# Fitting a minibinder to a DUF86 helix

An arginine stands out at this site, flanked on its helix by glutamates and by nonpolar valine, alanine and leucine side chains. The target is a DUF86 domain-containing protein from Chloroflexota, and the binder is a 65-residue helical minibinder.

Target sequence: MTSAERIKQRVKHLHERVERLKSFQAYTLEEYLSDFKLRDAVERNFQVAIESCADIAGYLIAEYGLEQPIERRAVFYVLAGADILENDFADMMAQAVSLRNRLVHLYMTIEPAKMYYYLQNDVVHFERFEALTLAALDEAQE

Starting binder: MSKLEEARRVLAELLRRGFKVEGANPDKMSLRQVVTAFFTIVLAPGGREKVSEEDVARFRAIARQ

Predicted structure:
Amino acid sequence: MTSAERIKQRVKHLHERVERLKSFQAYTLEEYLSDFKLRDAVERNFQVAIESCADIAGYLIAEYGLEQPIERRAVFYVLAGADILENDFADMMAQAVSLRNRLVHLYMTIEPAKMYYYLQNDVVHFERFEALTLAALDEAQE
Amino acid sequence: MSKLEEARRVLAELLRRGFKVEGANPDKMSLRQVVTAFFTIVLAPGGREKVSEEDVARFRAIARQ
Repeated sequence: MTSAERIKQRVKHLHERVERLKSFQAYTLEEYLSDFKLRDAVERNFQVAIESCADIAGYLIAEYGLEQPIERRAVFYVLAGADILENDFADMMAQAVSLRNRLVHLYMTIEPAKMYYYLQNDVVHFERFEALTLAALDEAQE
Repeated sequence: MSKLEEARRVLAELLRRGFKVEGANPDKMSLRQVVTAFFTIVLAPGGREKVSEEDVARFRAIARQ
């Protein structure tokens, strides 16, 4: 499997997570707050989506012949330095990785209302990353 | 019509509807630049309400070709 094919497979899986997250946007705040299984599903799908973006960024770094960074969240800054992402978007994605690491490694919880806000407002950033990745991949193939 | 041509056309339509992106020129933009401009519009205040879900889906479908 070529590097490009591997990246496209990862984007397909990210897309499926994004569509699932979008389906959860139909719930009201009251429904979300009252349903711990829904809250767990949303948090898990966000964590997986964030992990997928970091993985894809690493594969894009390799596709462009760039140096892999030591820290995982720095993958987005490498892409920004190559003008593949804008700086403020790279900051946002790096912050998402940092948040995910705190949830996984520090066993922290996010206030449910705040997580609901992320669900309603921030899923579009995954859509943006999908589209930018596919555009970058098209431009790299020659 | 190519993926790039289709993406440029969608962006040009949005610009004609009054959306603003600094320095945008669809005829000269790369696919990454068009995608970036599209999401600048979507993420601007009020943009998500003014850019339909159909426009977003259309743009994502173009990118996935």

All structures and binding outcomes here are computed predictions, not measurements. Mutations are always in the binder, and each variant is compared with the parent, meaning the best design so far. The starting binder has no reliable placement on the target.

## Helix 2 and its flanking loops

When you put F39I+L43I into the binder, predicted affinity falls. Both mutations put β-branched side chains in helix 2, which may strain it, but neither design docks convincingly enough to compare contacts.

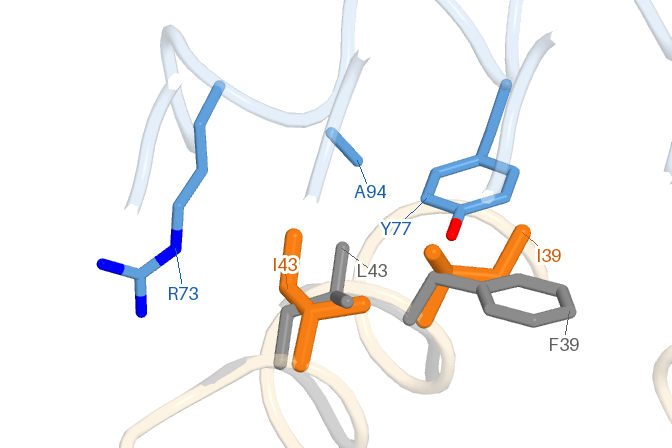
F39I+L43I near target Arg73, Tyr77 and Ala94, with the parent overlaid on the new pose, old side chains gray, new ones orange and target residues blue. These views use one predicted model apiece and draw its polar contacts as dashes; the text counts only contacts that most of the models share.

Introducing R32N+V35N lowers expected affinity. Helix 2 trades a charge and a nonpolar group for asparagines, which are mediocre helix formers. The pose is still uncertain, and so is the cause.

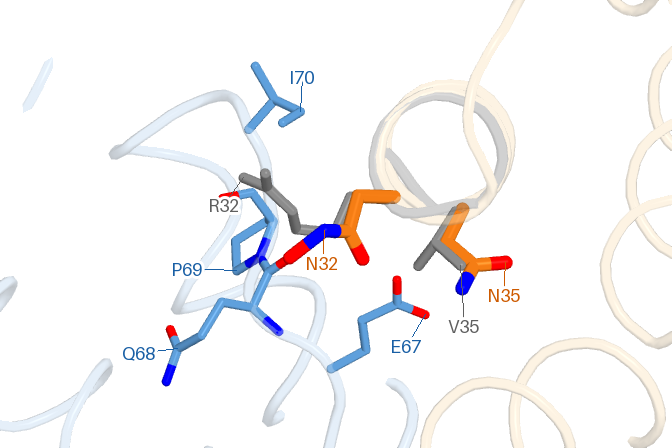
R32N+V35N near target Glu67, Gln68, Pro69 and Ile70, with the parent overlaid on the new pose.

S30A+F39R is predicted to make a worse binder. It removes a loop hydroxyl and swaps an aromatic ring for a positive charge, again with no dependable interface to inspect.

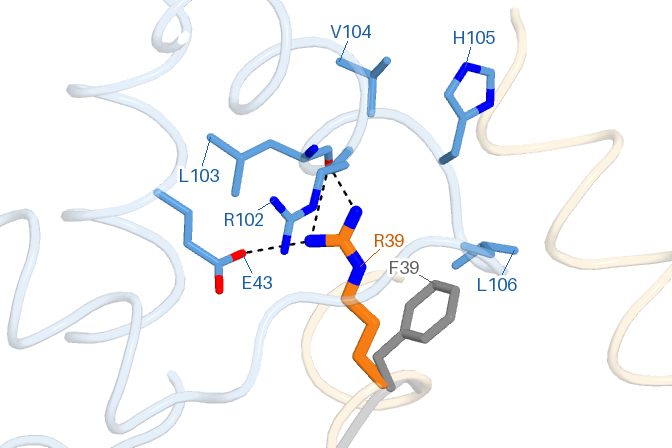
F39R near target Glu43 and Arg102 through Leu106, with the parent overlaid on the new pose.

For R32P+F39I, modelled affinity is compromised. Proline restricts the backbone near the start of helix 2 and isoleucine replaces the ring, but without a settled pose neither can be singled out.

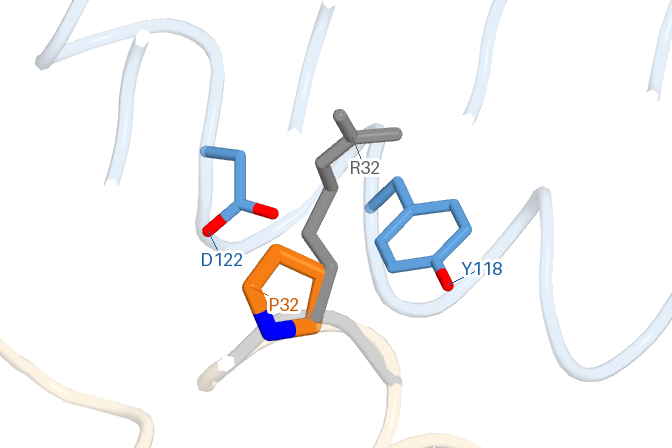
R32P near target Tyr118 and Asp122, with the parent overlaid on the new pose.

When you put R48E into the binder, computed affinity falls. This reverses a charge in the loop after helix 2. No trustworthy contacts explain the loss, and the starting design remains the parent.

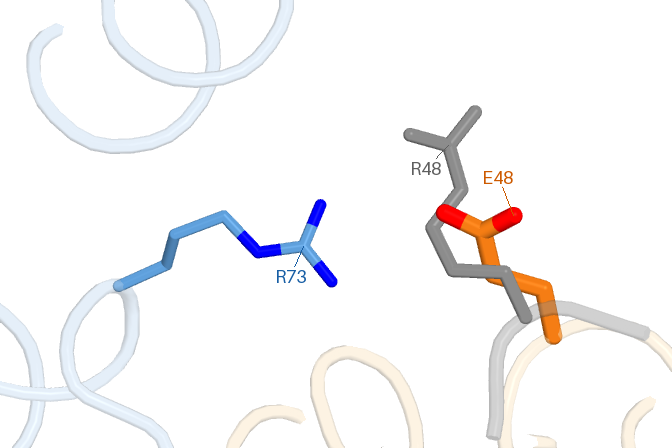
R48E near target Arg73, with the parent overlaid on the new pose.

Introducing T36N raises predicted affinity, and this variant becomes the parent. The binder now takes a well-defined pose, in which Asn36 on helix 2 rests against target Glu86 and hydrogen-bonds to target Arg128. An amide reaches farther than threonine's hydroxyl, which plausibly suits these charged neighbours.

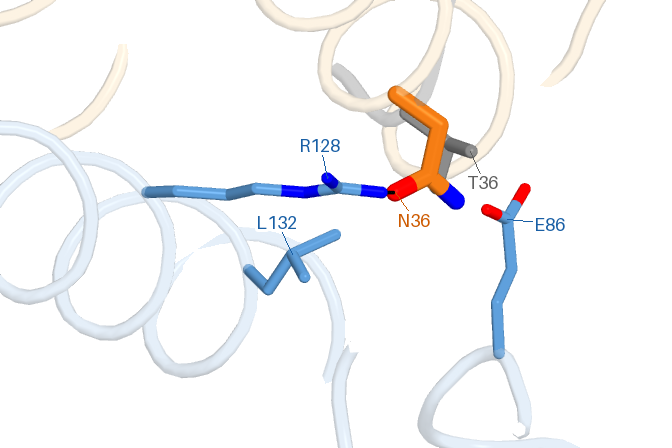
T36N with target Glu86, Arg128 and Leu132.

L43A is predicted to be roughly neutral and is not kept. Binder Leu43, farther along helix 2, lies against target Val124 and His125, whereas alanine makes no lasting contact. That packing apparently contributes little: a visible contact need not be an important one.

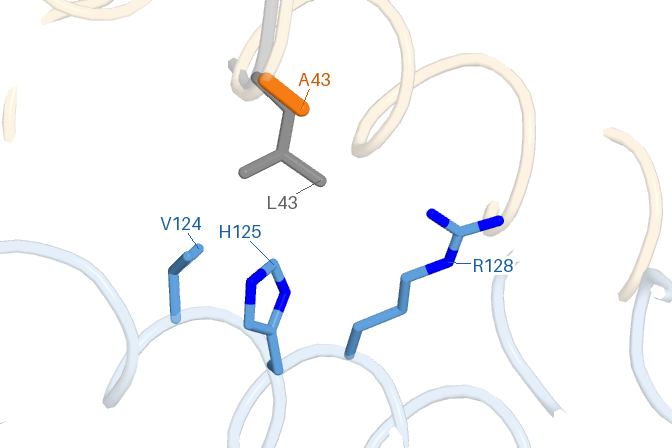
L43A with target Val124, His125 and Arg128.

## Where helices 2 and 3 meet the target

For S30H+R64Q, expected affinity is reduced. Loop residue Ser30 hydrogen-bonds to target Glu139, which histidine only grazes. On helix 3, Arg64 leans on target His15 and Leu134, while glutamine just brushes Leu134. Binder Arg60 also loses its salt bridge to target Glu19, although binder Arg48 gains a hydrogen bond to the target's Gln120 backbone. Either mutation could be responsible.

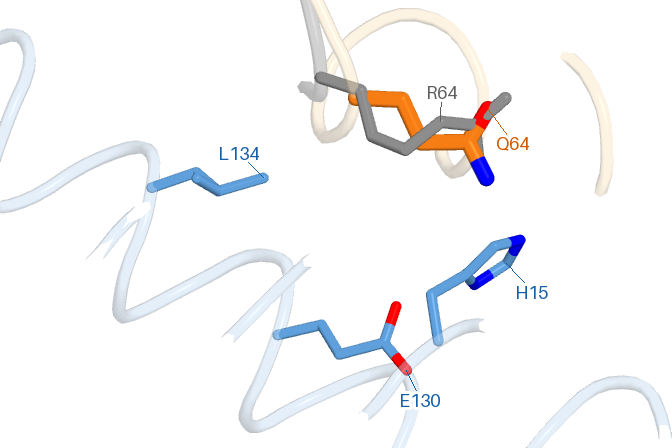
R64Q with target His15, Glu130 and Leu134.

When you put F39Q into the binder, predicted affinity falls sharply. Binder Phe39 lies across target Val124, Glu127 and Arg128, and with glutamine the defined pose disappears. Even charged residues have nonpolar stems, and a broad ring probably covers them much better than an amide can.

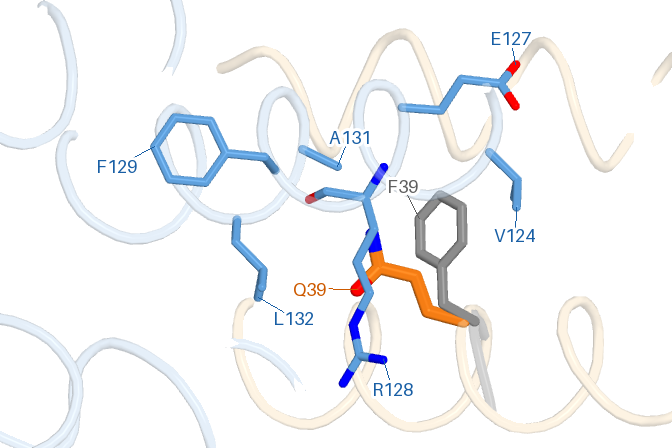
F39Q overlaid on the parent's pose, with target Val124, Glu127, Arg128, Phe129, Ala131 and Leu132.

Introducing L31D+R64T greatly lowers modelled affinity. In the parent, Leu31 on helix 2 touches target Ala135 and Asp138 and hydrogen-bonds through its backbone to Glu139, while binder Arg64 meets target His15 and Leu134. The variant cannot be placed reliably. Repulsion between the new aspartate and that acidic patch is plausible, but shortening Arg64 may contribute too.

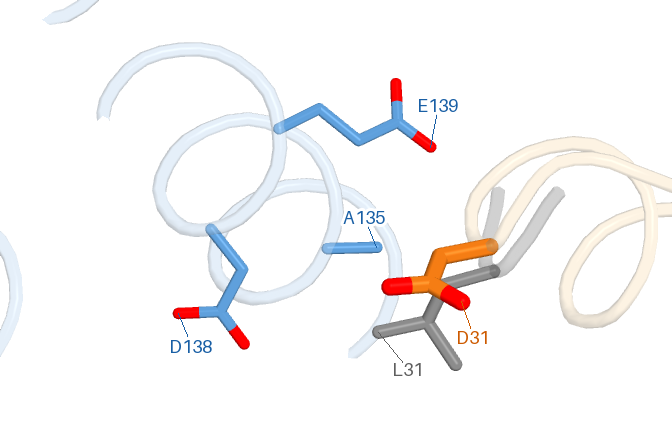
L31D with target Ala135, Asp138 and Glu139.

R60L is predicted to make a far better binder and is carried forward. Arg60 on helix 3 looks well connected, with a hydrogen bond to target His15 and salt bridges to Glu19, Glu127 and Glu130, though it also sits near the target's positive Lys22. Leucine simply nestles against target Glu127 and Ala131, and binder Arg64 picks up a salt bridge to Glu130. Compact packing may be worth more here than ion pairs that require stripping water from a flexible arginine.

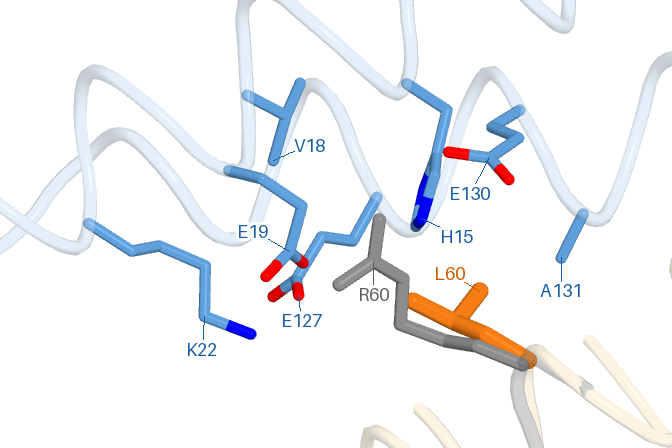
R60L with target His15, Val18, Glu19, Lys22, Glu127, Glu130 and Ala131.

For L43T+R64T, computed affinity is compromised. Binder Thr43 still reaches target Val124 and His125. Binder Thr64 keeps target Leu134 but gives up His15 and the Glu130 salt bridge, and Lys3 on binder helix 1 loses its packing with target Asp138. Since position 43 tolerated alanine earlier, R64T is the likelier cause, though it is not tested alone.

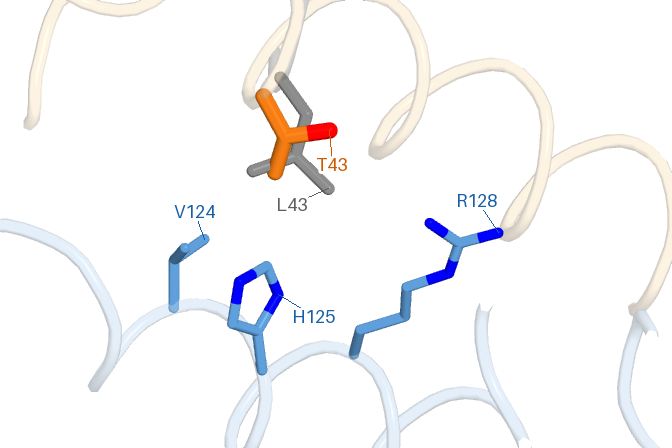
L43T with target Val124, His125 and Arg128.

When you put V51I+A63L into the binder, predicted affinity rises, and both mutations join the parent. Loop position 51 has no persistent target contact with either side chain. On helix 3, Ala63 touches only target Ala131, while leucine extends to Leu134. Binder Leu60 adds contact with target Glu130, and binder Asn36 loses its hydrogen bond to target Arg128. Wider nonpolar coverage is the natural explanation, but an indirect effect of Ile51 remains possible.

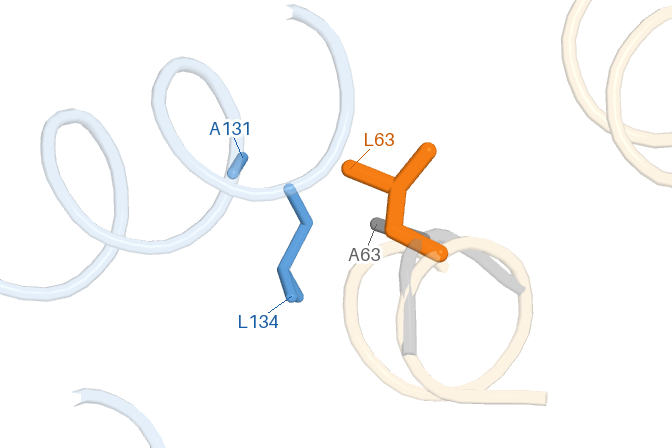
A63L with target Ala131 and Leu134.

## The middle of helix 2

Introducing F39I sharply decreases expected affinity. In this parent, Phe39 spans target Val124, Glu127, Arg128 and Ala131; isoleucine reaches only Arg128 and Leu132. The effects spread, with binder Ser30, Leu60 and Arg64 losing contacts to target Glu139, Glu130 and Leu134, respectively. Binder Leu43 gains target Arg128, and binder Glu53 ends up near the target's like-charged Glu127. Being hydrophobic seems insufficient here without the ring's size and shape.

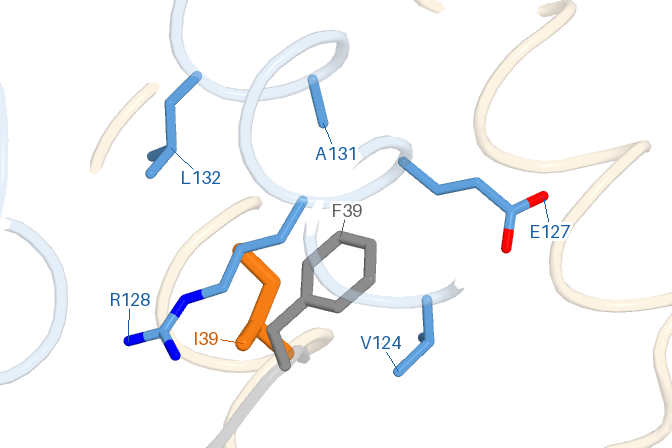
F39I with target Val124, Glu127, Arg128, Ala131 and Leu132.

S30Y+F39E is predicted to make a much worse binder. It replaces both the serine that bonds to target Glu139 and the central ring, and no clear pose survives. A carboxylate near target Glu127 may be unwelcome. Losing Phe39 could suffice, given the single mutations there, so tyrosine's share is unknown.

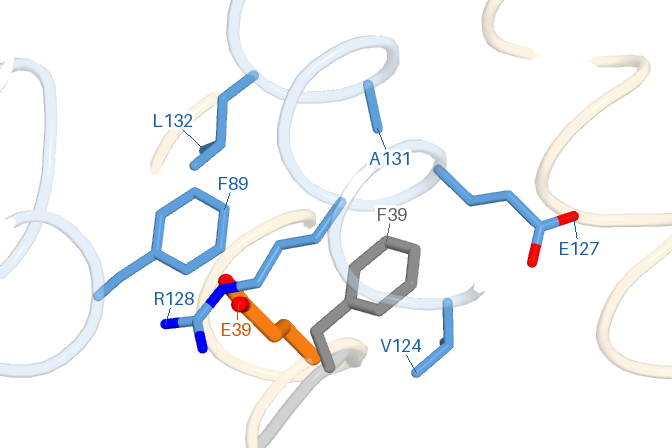
F39E overlaid on the parent's pose, with target Phe89, Val124, Glu127, Arg128, Ala131 and Leu132.

For V35Y, modelled affinity is reduced. Binder Val35 fits against target Ala131 and Leu132, and tyrosine retains only Ala131. Binder Leu31 and Leu63 gain packing with target Glu139 and Ala135, but binder Lys3, Leu60 and Arg64 lose theirs with Asp138, Glu130 and Leu134. The ring is probably too bulky for this spot and shifts its neighbours.

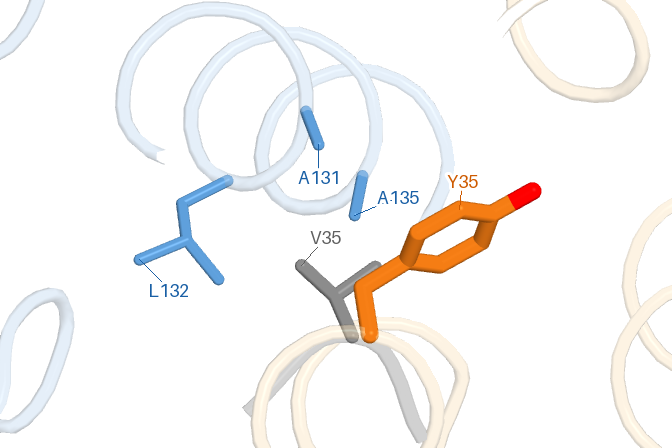
V35Y with target Ala131, Leu132 and Ala135.

When you put N36D into the binder, predicted affinity holds about level, and the parent keeps asparagine. Packing against target Glu86 gives way to a close approach of negative charges. The contacts do not explain why this costs so little, but the amide itself seems dispensable in this parent.

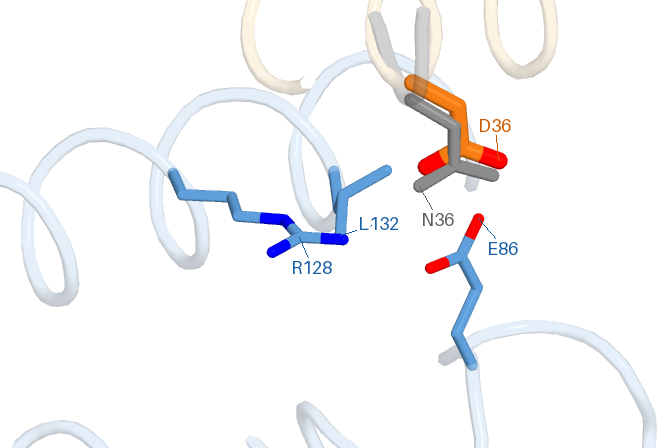
N36D with target Glu86, Arg128 and Leu132.

## The rim and the helix 3 face

Introducing R48K leaves computed affinity essentially unchanged, so arginine stays. Both loop side chains hydrogen-bond to the backbone of target Asn121, although lysine drops the contact with target Val124. Keeping the charge and the hydrogen bond may be enough.

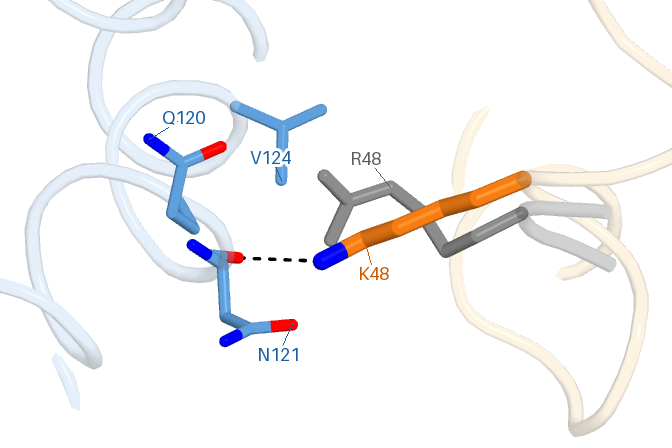
R48K with target Gln120, Asn121 and Val124.

R32T+L60V is predicted to make a better binder and is kept. Arg32, early in helix 2, hydrogen-bonds to the target's Asp83 backbone, lies along Ile84, Ala135, Ala136 and Glu139, and forms a salt bridge with Glu139. Threonine keeps the Ile84 contact and the backbone hydrogen bond to Glu139, and adds a side-chain hydrogen bond to that glutamate.

On helix 3, Val60 retains target Glu130 and Ala131 but lets go of Glu127. Binder Leu43 and Leu63 now also reach target Arg128 and Ala135, respectively. Smaller side chains may let the helices seat more snugly, though the credit cannot be divided between the mutations.

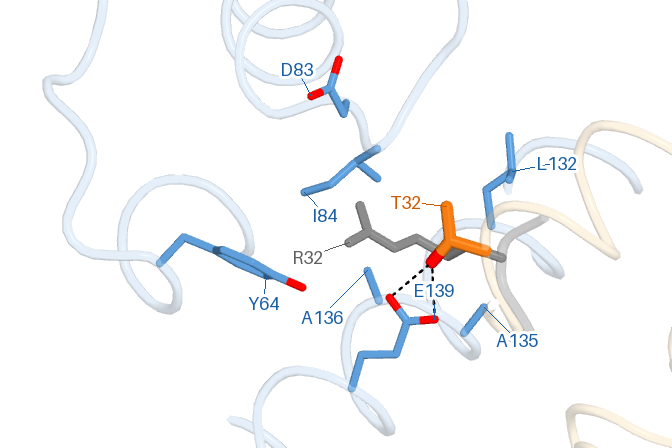
R32T with target Tyr64, Asp83, Ile84, Leu132, Ala135, Ala136 and Glu139.

## The interface as a whole

The best design carries R32T+T36N+V51I+R60V+A63L relative to the start. It is predicted to bind far better, with a confidently modelled interface.

Final binder: MSKLEEARRVLAELLRRGFKVEGANPDKMSLTQVVNAFFTIVLAPGGREKISEEDVARFVAILRQ

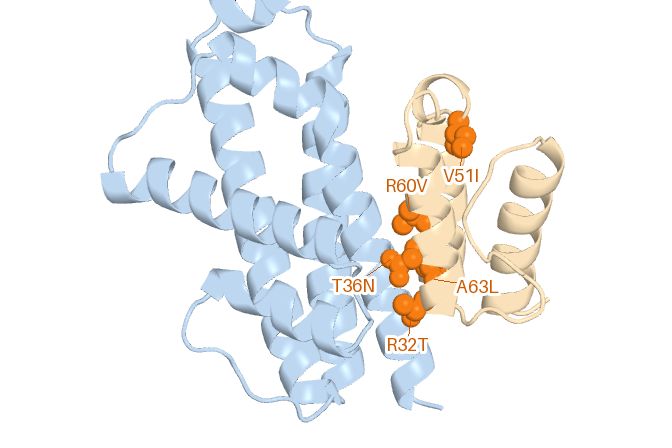
The final complex, with the target pale blue, the binder pale orange and side chains that differ from the start as orange spheres.

The predictions favor a binder that covers the target helix from Val124 to Ala135 with well-sized nonpolar side chains. The clearest preference is phenylalanine at binder position 39, over target Val124, Glu127 and Arg128. Around target Ala131, they favor a small residue such as valine at 35 and leucine or valine at 60. Leucine at 63 extends the coverage, although it was only tested alongside V51I.

At the edges, the favored design is polar. Binder Ser30, Thr32 and the Leu31 backbone hydrogen-bond to target Glu139, while binder Lys3, Glu53 and Arg64 pair with target Asp138, Lys22 and Glu130. Binder position 36 does better with asparagine than threonine and also accepts aspartate, 43 tolerates alanine, and 48 tolerates lysine.

The predictions argue against replacing the ring at 39, putting tyrosine's bulk at 35, or keeping arginine at 60 for the sake of its salt bridges. More tentatively, since the evidence comes from paired mutations, they also disfavor a large residue at 30, an acid at 31 and a shorter, uncharged side chain at 64.